# Side-chain replacements in a minibinder against a bacterial sulfurtransferase

The target is a bacterial sulfurtransferase.

Target sequence: MNTELHEISPKAAWEMIKNDPRTVLIDVRSSMEYLFVGHPKGAVHVPWIDEPDWDINPHFTTDVRKLMLGGLSCDKEDGCVPVILICRSGKRSREAGEVLVENGLKNIYNIDEGFEGELDDDHHRSTVGGWRFHGLPWEQC

Starting binder sequence: SEKAIVKEILKLGGVSKEEAKKLFDKYKEKYDKLEGDSSPENDRIVAANLLKEIAKKNPEAEELYKEVIKKGILRKVVDVLLDELENPGFSL

This is the structural model for those sequences.
Amino acid sequence: MNTELHEISPKAAWEMIKNDPRTVLIDVRSSMEYLFVGHPKGAVHVPWIDEPDWDINPHFTTDVRKLMLGGLSCDKEDGCVPVILICRSGKRSREAGEVLVENGLKNIYNIDEGFEGELDDDHHRSTVGGWRFHGLPWEQC
Amino acid sequence: SEKAIVKEILKLGGVSKEEAKKLFDKYKEKYDKLEGDSSPENDRIVAANLLKEIAKKNPEAEELYKEVIKKGILRKVVDVLLDELENPGFSL
């Protein structure tokens, strides 16, 4: 009813990051997806669901708040910097974002295409959408 | 070689190829259900996770795993692991 989770494209998210360097991009995927598959350049890793238990991180909201307080956090009442969430295809990050909003965090954005994007008809990713499909900066191990 | 690395990590971790296959199938079921789909990309992610979990069982295996990361060859090692799991009865 108050602040809602915002949905944005990968390109819009990159423009936000370029236009406001205080913007925090959070990758909520598992550690192995972050490391092995790769991640957006500059993303901070705060897993929503991670190996080996594959359970929802019970400290997720607290972990995000600590990151924001660590120098990239809100400096005034409603002057919170944007927090942008990304996962594989937008589903996990939407769930994570909804929890943040439910717990009172403001200016929360979900990248609706994710990092890898949706599967195409041949069951391949990054061919019809996602951070990588749009040629945005990313790294992998 | 990447094959030697995979074999050494399994040996040090005390995990047979058959046991690794059972763990892989278990992790795959959980991950594919989380994603709501199945794909070769899912299998690579699961195999990478499996390699990490096996390596954690032994300090020497863990050091080998860290070297794989440092050398930037994790993807090649994972592909070898997947091949070994698909053909557990074959020796290379």
């Amino acid at each position: 009813m108050n602040t809602e989770l915002h949905e944005i494209s990968p390109k819009a998210a990159w423009e936000m990051i370029k236009n406001d360097p205080r913007t925090v991009l959070i990758d909520v995927r598992s550690s192995m997806e972050y490391l092995f598959v790769g991640h957006p350049k500059g993303a901070v890793h705060v897993p929503w669901i991670d190996e080996p238990d594959w359970d929802i991180n019970p400290h997720f909201t607290t972990d995000v708040r600590k990151l924001m307080l660590g120098g990239l956090s809100c400096d005034k009442e409603d002057g919170c910097v944007p927090v942008i969430l990304i996962c594989r295809s937008g589903k996990r990050s939407r769930e994570a974002g909804e929890v943040l909003v439910e717990n009172g965090l403001k200016n929360i954005y979900n990248i609706d295409e994710g990092f890898e994007g949706e599967l195409d008809d041949d069951h391949h990713r990054s061919t019809v959408g996602g951070w990588r499909f749009h040629g945005l900066p990313w790294e992998q191990c | 070689s990447e094959k030697a690395i995979v074999k050494e990590i399994l040996k040090l971790g005390g995990v047979s190829k058959e046991e690794a296959k059972k763990l892989f199938d278990k992790y795959k079921e959980k991950y594919d259900k989380l994603e709501g789909d199945s794909s070769p990309e899912n299998d690579r992610i699961v195999a990478a996770n499996l390699l990490k979990e096996i390596a954690k069982k032994n300090p020497e295996a863990e050091e080998l795993y860290k070297e794989v990361i440092k050398k930037g060859i994790l993807r090649k090692v994972v592909d070898v692991l997947l091949d070994e799991l698909e053909n557990p009865g074959f020796s290379l």

All structures and effects on binding described here are computed predictions, not measurements.

## R44V/A48D/K52W/L74F

Versus the starting design, R44V/A48D/K52W/L74F is predicted to bind far worse. Before the change, binder Arg44, Ala48 and Leu74 lie against target Phe36. Binder Ala48 and Lys52 touch target Met32, and the lysine forms a salt bridge with target Glu51. The mutant cannot be placed reliably on the target, so its contacts are unknown. Putting a carboxylate against nonpolar side chains and removing the salt bridge are both plausible costs.

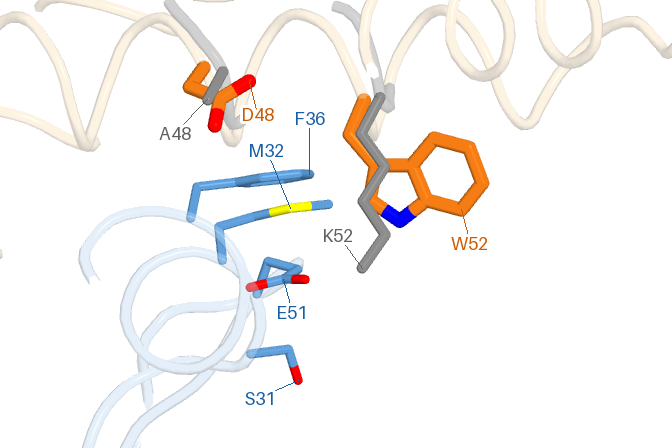
Binder replacements K52W and A48D beside target Ser31, Met32, Phe36 and Glu51, with old side chains gray, new ones orange and target residues blue. The close-ups each come from a single predicted structure, whose polar contacts are dashed; the text goes by what most predictions agree on, which may be fewer bonds.

## E35A/R44S/I45W/R75I

The thing to know about E35A/R44S/I45W/R75I is that it greatly weakens the predicted interaction. Binder Glu35 originally pairs with target Arg88 and Arg92, while binder Ile45 rests on target Glu33 and Val37. Both replaced arginines contact target Phe36. No dependable binding geometry emerges for the mutant. Alanine cannot keep the salt bridges and tryptophan may be too bulky, but their effects cannot be separated from the rest.

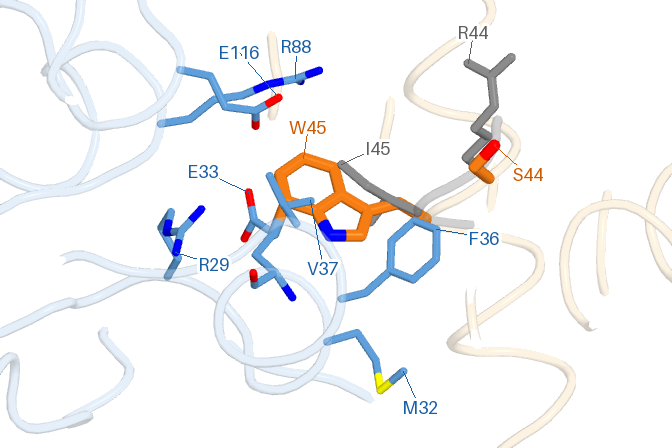
I45W and R44S with target Arg29, Met32, Glu33, Phe36, Val37, Arg88 and Glu116.

## I45M/E53Q/E63K/R75H

Computationally, the binder carrying I45M/E53Q/E63K/R75H binds unfavorably compared with the starting design. The replacements alter binder Ile45 at target Glu33 and Val37, binder Glu53 at target Pro52, and binder Arg75, which hydrogen bonds to the backbone of target Phe36. Binder Glu63, in helix 4, has no lasting contact. The mutant's placement is too uncertain to show what causes the loss.

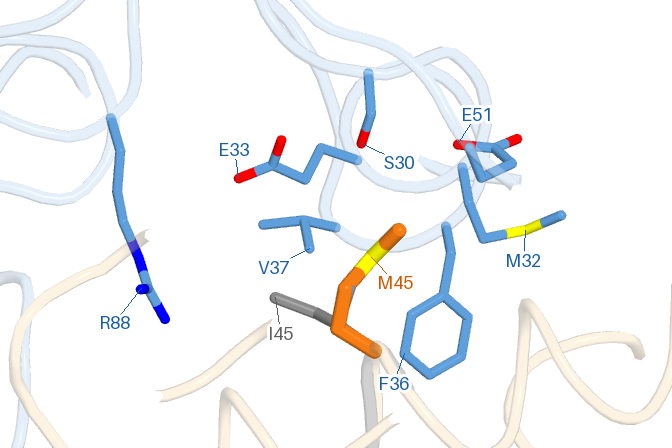
I45M with target Ser30, Met32, Glu33, Phe36, Val37, Glu51 and Arg88.

## E35D/I45M/E53Y/R75K

If E35D/I45M/E53Y/R75K were made, binding would be expected to stay about the same. Binder Asp35 keeps the salt bridges to target Arg88 and Arg92, avoids the like charge of target Glu33, and adds a backbone hydrogen bond with target Lys91. Binder Met45 extends its packing to target Met32 and Phe36. However, binder Tyr53 loses target Pro52, and binder Lys75 touches Phe36 without the backbone hydrogen bond. Gains and losses may cancel, and the starting sequence remains the working design.

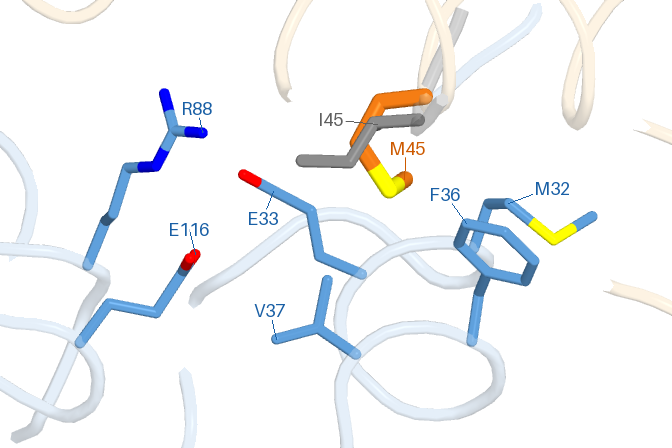
I45M with target Met32, Glu33, Phe36, Val37, Arg88 and Glu116.

## L34V/I45M/E53K/L74S

L34V/I45M/E53K/L74S appears highly detrimental to predicted binding. In the working design, binder Leu34 fits against target Ile49, Trp54 and Arg92, and binder Leu74 against target Phe36. Valine and serine offer less nonpolar surface at these separate patches, which may account for the loss. This is tentative, because the mutant has no well-defined bound arrangement and binder positions 45 and 53 change too.

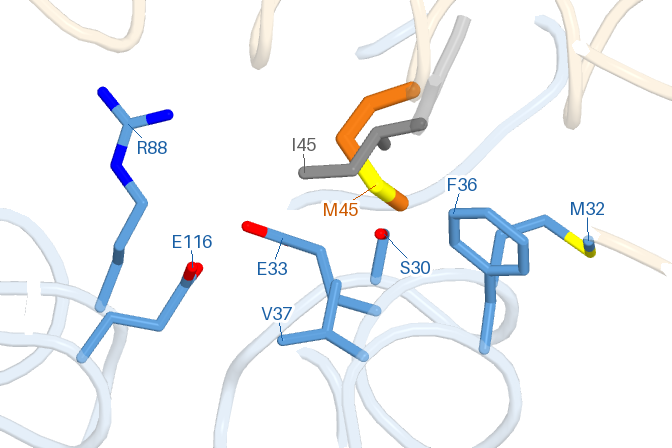
I45M with target Ser30, Met32, Glu33, Phe36, Val37, Arg88 and Glu116.

## E35D/I45L/E53Q/R75H

Versus the working design, E35D/I45L/E53Q/R75H is predicted to bind far better. Binder Asp35 holds target Arg88 and Arg92 without the nearby like charge of target Glu33. Binder Leu45 stays on Glu33 and trades target Val37 for Met32 and Phe36. Binder His75 preserves the packing and backbone hydrogen bond at Phe36 and adds a hydrogen bond to target Gln140. Binder Gln53 only grazes target Glu51 and Pro52, while binder Leu74 now reaches target Cys141.

Better nonpolar fit and less repulsion are reasonable explanations. Leu45 is the only replacement absent from earlier mutants, but the combination is also new, so it cannot take sole credit. All four enter the working design.

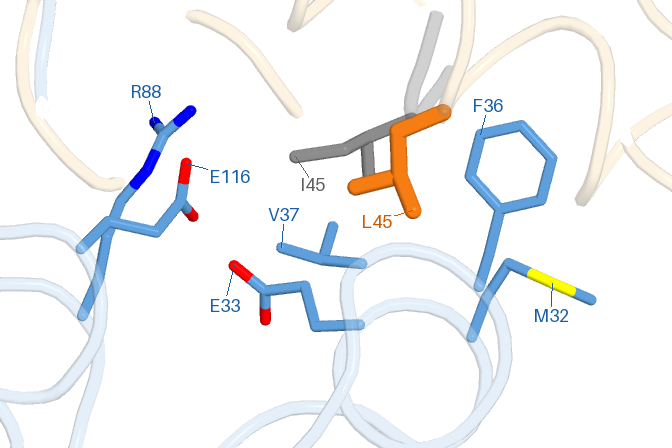
I45L with target Met32, Glu33, Phe36, Val37, Arg88 and Glu116.

## L45F

The thing to know about L45F is that it sharply weakens the modelled interaction. From binder helix 3, phenylalanine still meets target Met32 and Glu33, but touches target Trp54 instead of Phe36. Binder Ala48 also loses Met32, and binder Leu74 loses target Cys141. The rigid ring probably fits poorly in the space leucine fills and disturbs the surrounding packing.

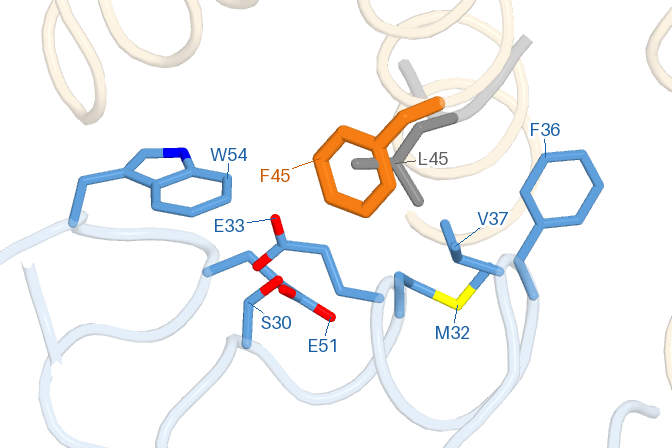
L45F with target Ser30, Met32, Glu33, Phe36, Val37, Glu51 and Trp54.

## N49F

Computationally, the N49F mutant binds less favorably than the working design. Binder Asn49, in helix 3, lies against target Glu51, and phenylalanine keeps that contact while adding target Pro52. Yet the salt bridge from binder Lys52 to Glu51 disappears, as does the contact of binder Leu74 with target Cys141. The added surface seems not to repay what the larger side chain disrupts.

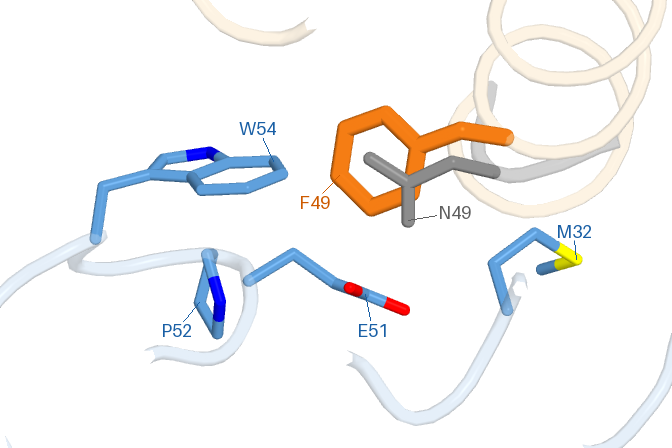
N49F with target Met32, Glu51, Pro52 and Trp54.

## A48T

If A48T were made, binding would be expected to suffer severely. Binder Ala48 sits against target Met32 and Phe36, whereas threonine keeps only Met32. Binder Arg44 loses Phe36, Lys52 its salt bridge to target Glu51, and Leu74 its contact with target Cys141. New contacts arise from binder Tyr27 to target Trp54 and from binder Lys30 to target Asp53 and Asp55, suggesting that the branched side chain shifts the binder away from Phe36.

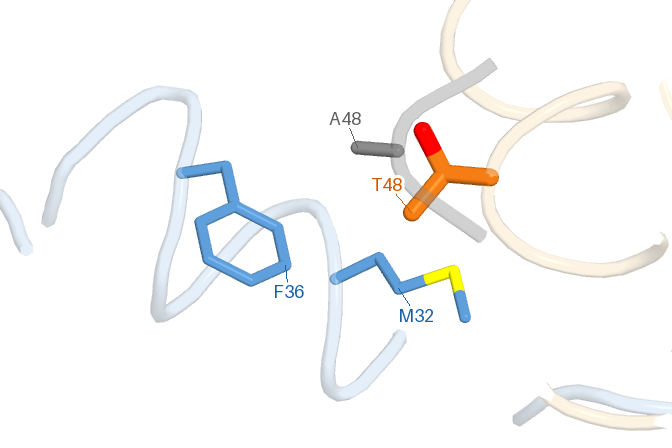
A48T with target Met32 and Phe36.

## E60K

E60K appears beneficial to predicted binding. Binder position 60 lies in helix 4, and neither glutamate nor lysine there makes a persistent contact with the target. Binder Gln53 gains a hydrogen bond to target Glu51, but no direct contact explains the improvement. A longer-range effect of the charge reversal is possible. E60K joins the working design.

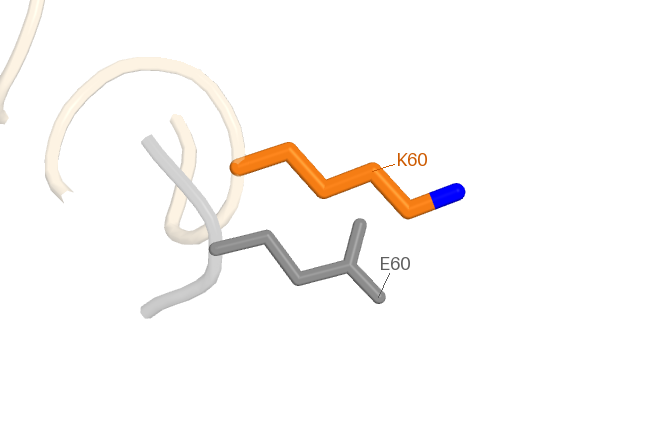
E60K, with no target residue near enough to be drawn.

## N49V

Versus the working design, N49V is predicted to bind better. Binder Asn49 at this stage only brushes target Met32 and Glu51, while valine settles against both and against target Trp54. Binder Tyr27 gains target Pro52, and binder Tyr31 gains packing and a hydrogen bond with target Glu33. In exchange, binder Leu34 leaves target Arg92, and binder Glu41 loses a hydrogen bond to the backbone of target Arg125.

A compact nonpolar side chain seems to fill this space without the disruption seen with phenylalanine. N49V is carried forward.

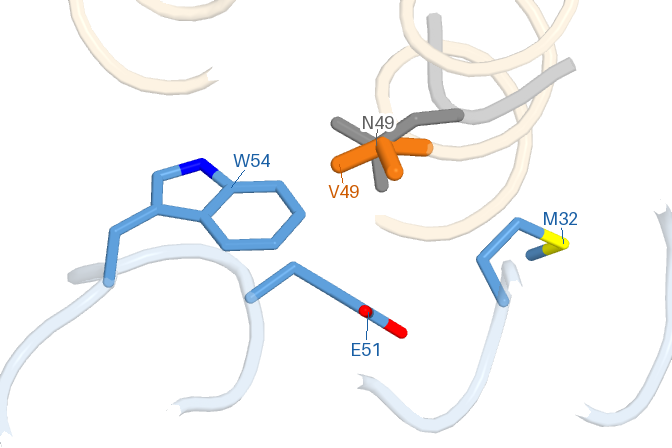
N49V with target Met32, Glu51 and Trp54.

## D35E/R44K/L45I/V49Y

The thing to know about D35E/R44K/L45I/V49Y is that it greatly weakens the computed interaction. Binder Glu35 keeps its salt bridges but again approaches the negative charge of target Glu33. Binder Ile45 gives up target Met32 and Phe36 for Val37, binder Tyr49 retains only target Glu51, and binder Lys44 stays on Phe36. The salt bridge from binder Asp37 to target Arg88 also goes, along with contacts to target Pro52. Undoing several earlier gains at once probably explains the drop.

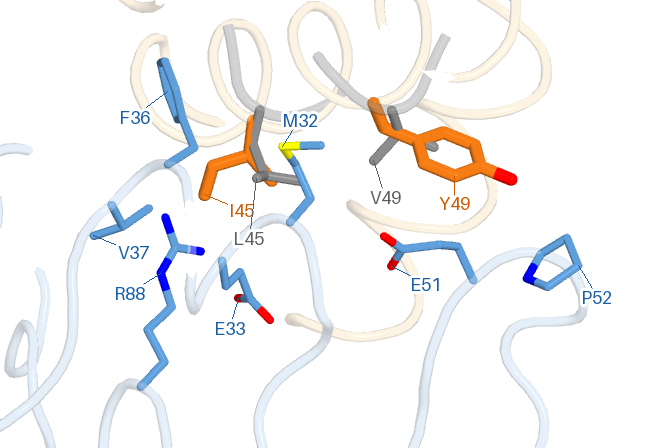
L45I and V49Y with target Met32, Glu33, Phe36, Val37, Glu51, Pro52 and Arg88.

## R44W

Computationally, the binder carrying R44W binds far less favorably than the working design. Arginine and tryptophan both lie against target Phe36 from binder helix 3, so the local contact does not explain the size of the loss. Elsewhere, binder Tyr27 leaves target Pro52 and binder Leu74 leaves target Cys141. The broad indole ring may change how the binder sits, where flexible arginine can adapt.

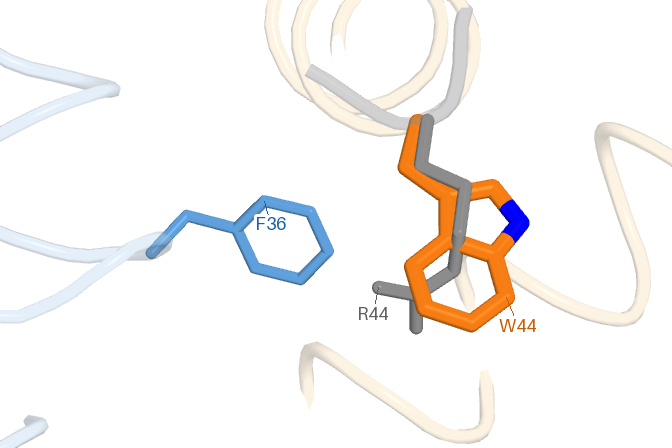
R44W with target Phe36.

## L34F

If L34F were made, predicted binding would be badly compromised. Binder Leu34, in helix 2, touches target Ile49 and Trp54, and phenylalanine keeps both while reaching target Arg92. However, salt bridges break between binder Asp35 and Arg92 and between binder Asp37 and target Arg88. Binder Tyr31 also stops packing against target Glu33. The ring likely crowds the neighboring charge network.

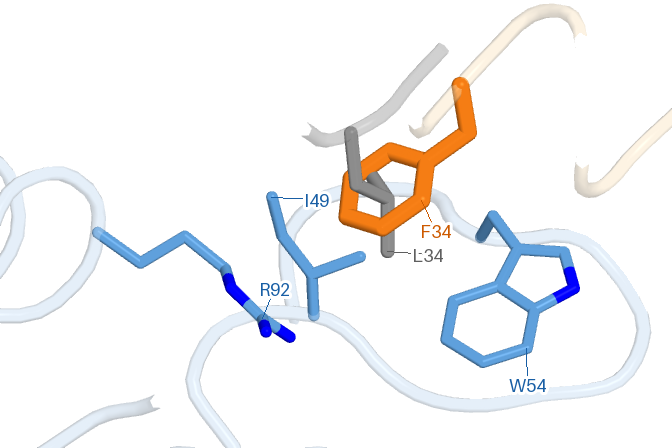
L34F with target Ile49, Trp54 and Arg92.

## K30E/E41F/R44K/A48G

K30E/E41F/R44K/A48G appears detrimental to modelled binding. Binder Glu30 adds a hydrogen bond to target Trp54, which lysine only rests against. Binder Phe41 meets target His124, where glutamate skims His123, and binder Lys44 keeps target Phe36. Binder Gly48, however, loses Phe36 and scarcely reaches target Met32. Removing alanine's methyl group may cost both packing and helix stability, although this mutant does not isolate that effect.

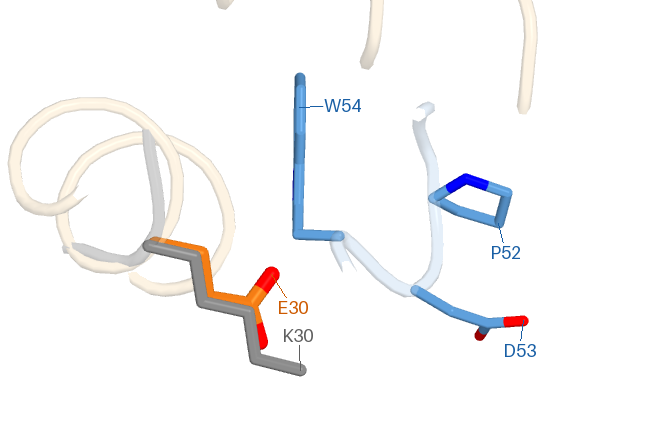
K30E with target Pro52, Asp53 and Trp54.

## L74Q

Versus the working design, L74Q is expected to bind worse. Binder Leu74, in helix 5, spans target Phe36 and Cys141, while glutamine keeps only Phe36. The salt bridges from binder Asp37 to target Arg88 and from binder Lys52 to target Glu51 are lost too. A polar amide is probably a poorer match than leucine for this nonpolar patch.

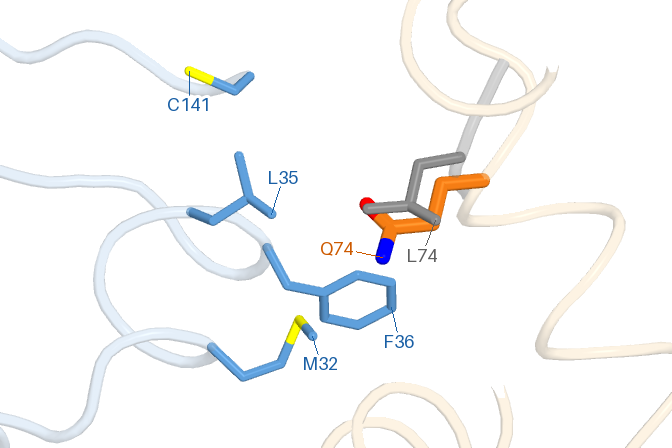
L74Q with target Met32, Leu35, Phe36 and Cys141.

## K52L

The thing to know about K52L is that it weakens the predicted interaction. Binder Lys52 offers both a hydrocarbon chain for target Met32 and a positive charge for target Glu51. Leucine preserves the packing but cannot form the salt bridge, which is the likeliest cost. Binder Leu74 also loses target Cys141, and binder His75 loses its hydrogen bond to the backbone of target Phe36.

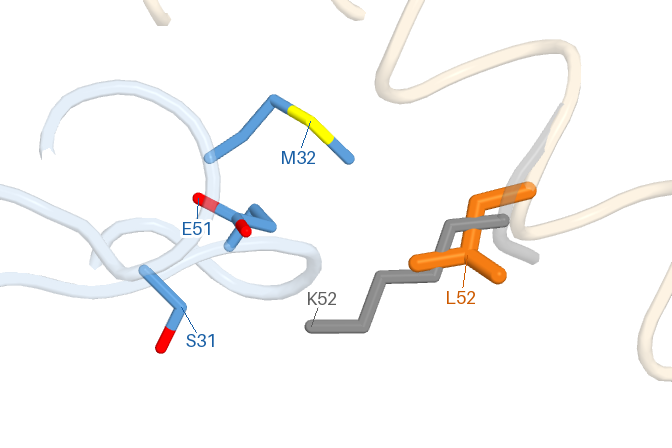
K52L with target Ser31, Met32 and Glu51.

## A48I

Computationally, the A48I mutant binds much less favorably than the working design. Isoleucine touches target Met32 and Phe36, as alanine does, but binder Arg44 and Leu45 lose Phe36 while binder Ile69 gains it. Binder Lys52 loses its salt bridge, and binder Asp35 comes near the like charge of target Glu33. As with threonine, extra bulk seems to keep helix 3 from seating closely.

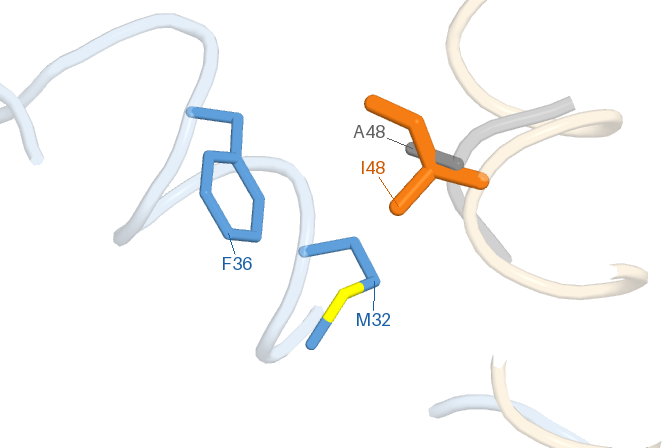
A48I with target Met32 and Phe36.

## E35D/I45L/N49V/E53Q/E60K/R75H

The best design overall carries E35D/I45L/N49V/E53Q/E60K/R75H. It is predicted to bind far better than the starting design, and its interface is modelled with confidence.

Final binder sequence: SEKAIVKEILKLGGVSKEEAKKLFDKYKEKYDKLDGDSSPENDRLVAAVLLKQIAKKNPKAEELYKEVIKKGILHKVVDVLLDELENPGFSL

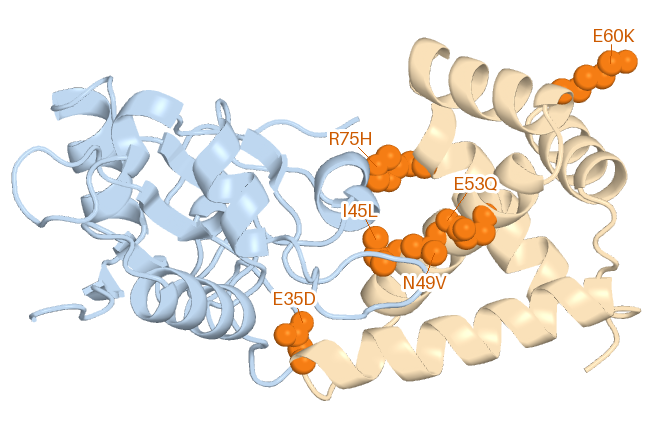
The whole final complex, with the target pale blue, the binder pale orange and the side chains that differ from the start as orange spheres.

## What this target wants from a binder

The predictions favor close nonpolar packing around target Met32 and Phe36. On binder helix 3, that means leucine at 45, alanine at 48 and compact valine at 49, flanked by flexible Arg44 and by Lys52, which pairs with target Glu51. From binder helix 5, nonpolar Leu74 and Val78 also cover Phe36, and His75 hydrogen bonds to its backbone.

Around target Trp54, the favored design places binder Lys30, Tyr31 and a medium-sized aliphatic residue, Leu34. Beside these, the short acidic side chains of binder Asp35 and Asp37 engage target Arg88, Arg92 and Arg125 while staying clear of target Glu33. Lysine is also favored at binder position 60, although it makes no steady contact.

The predictions disfavor aromatic replacements at binder positions 34, 44, 45 and 49, branched side chains at 48, a polar residue at 74, and loss of the positive charge at 52. Several larger side chains keep or add a local contact while packing or salt bridges elsewhere give way, so the favored side chain is one that fills its space and leaves its neighbors' contacts intact.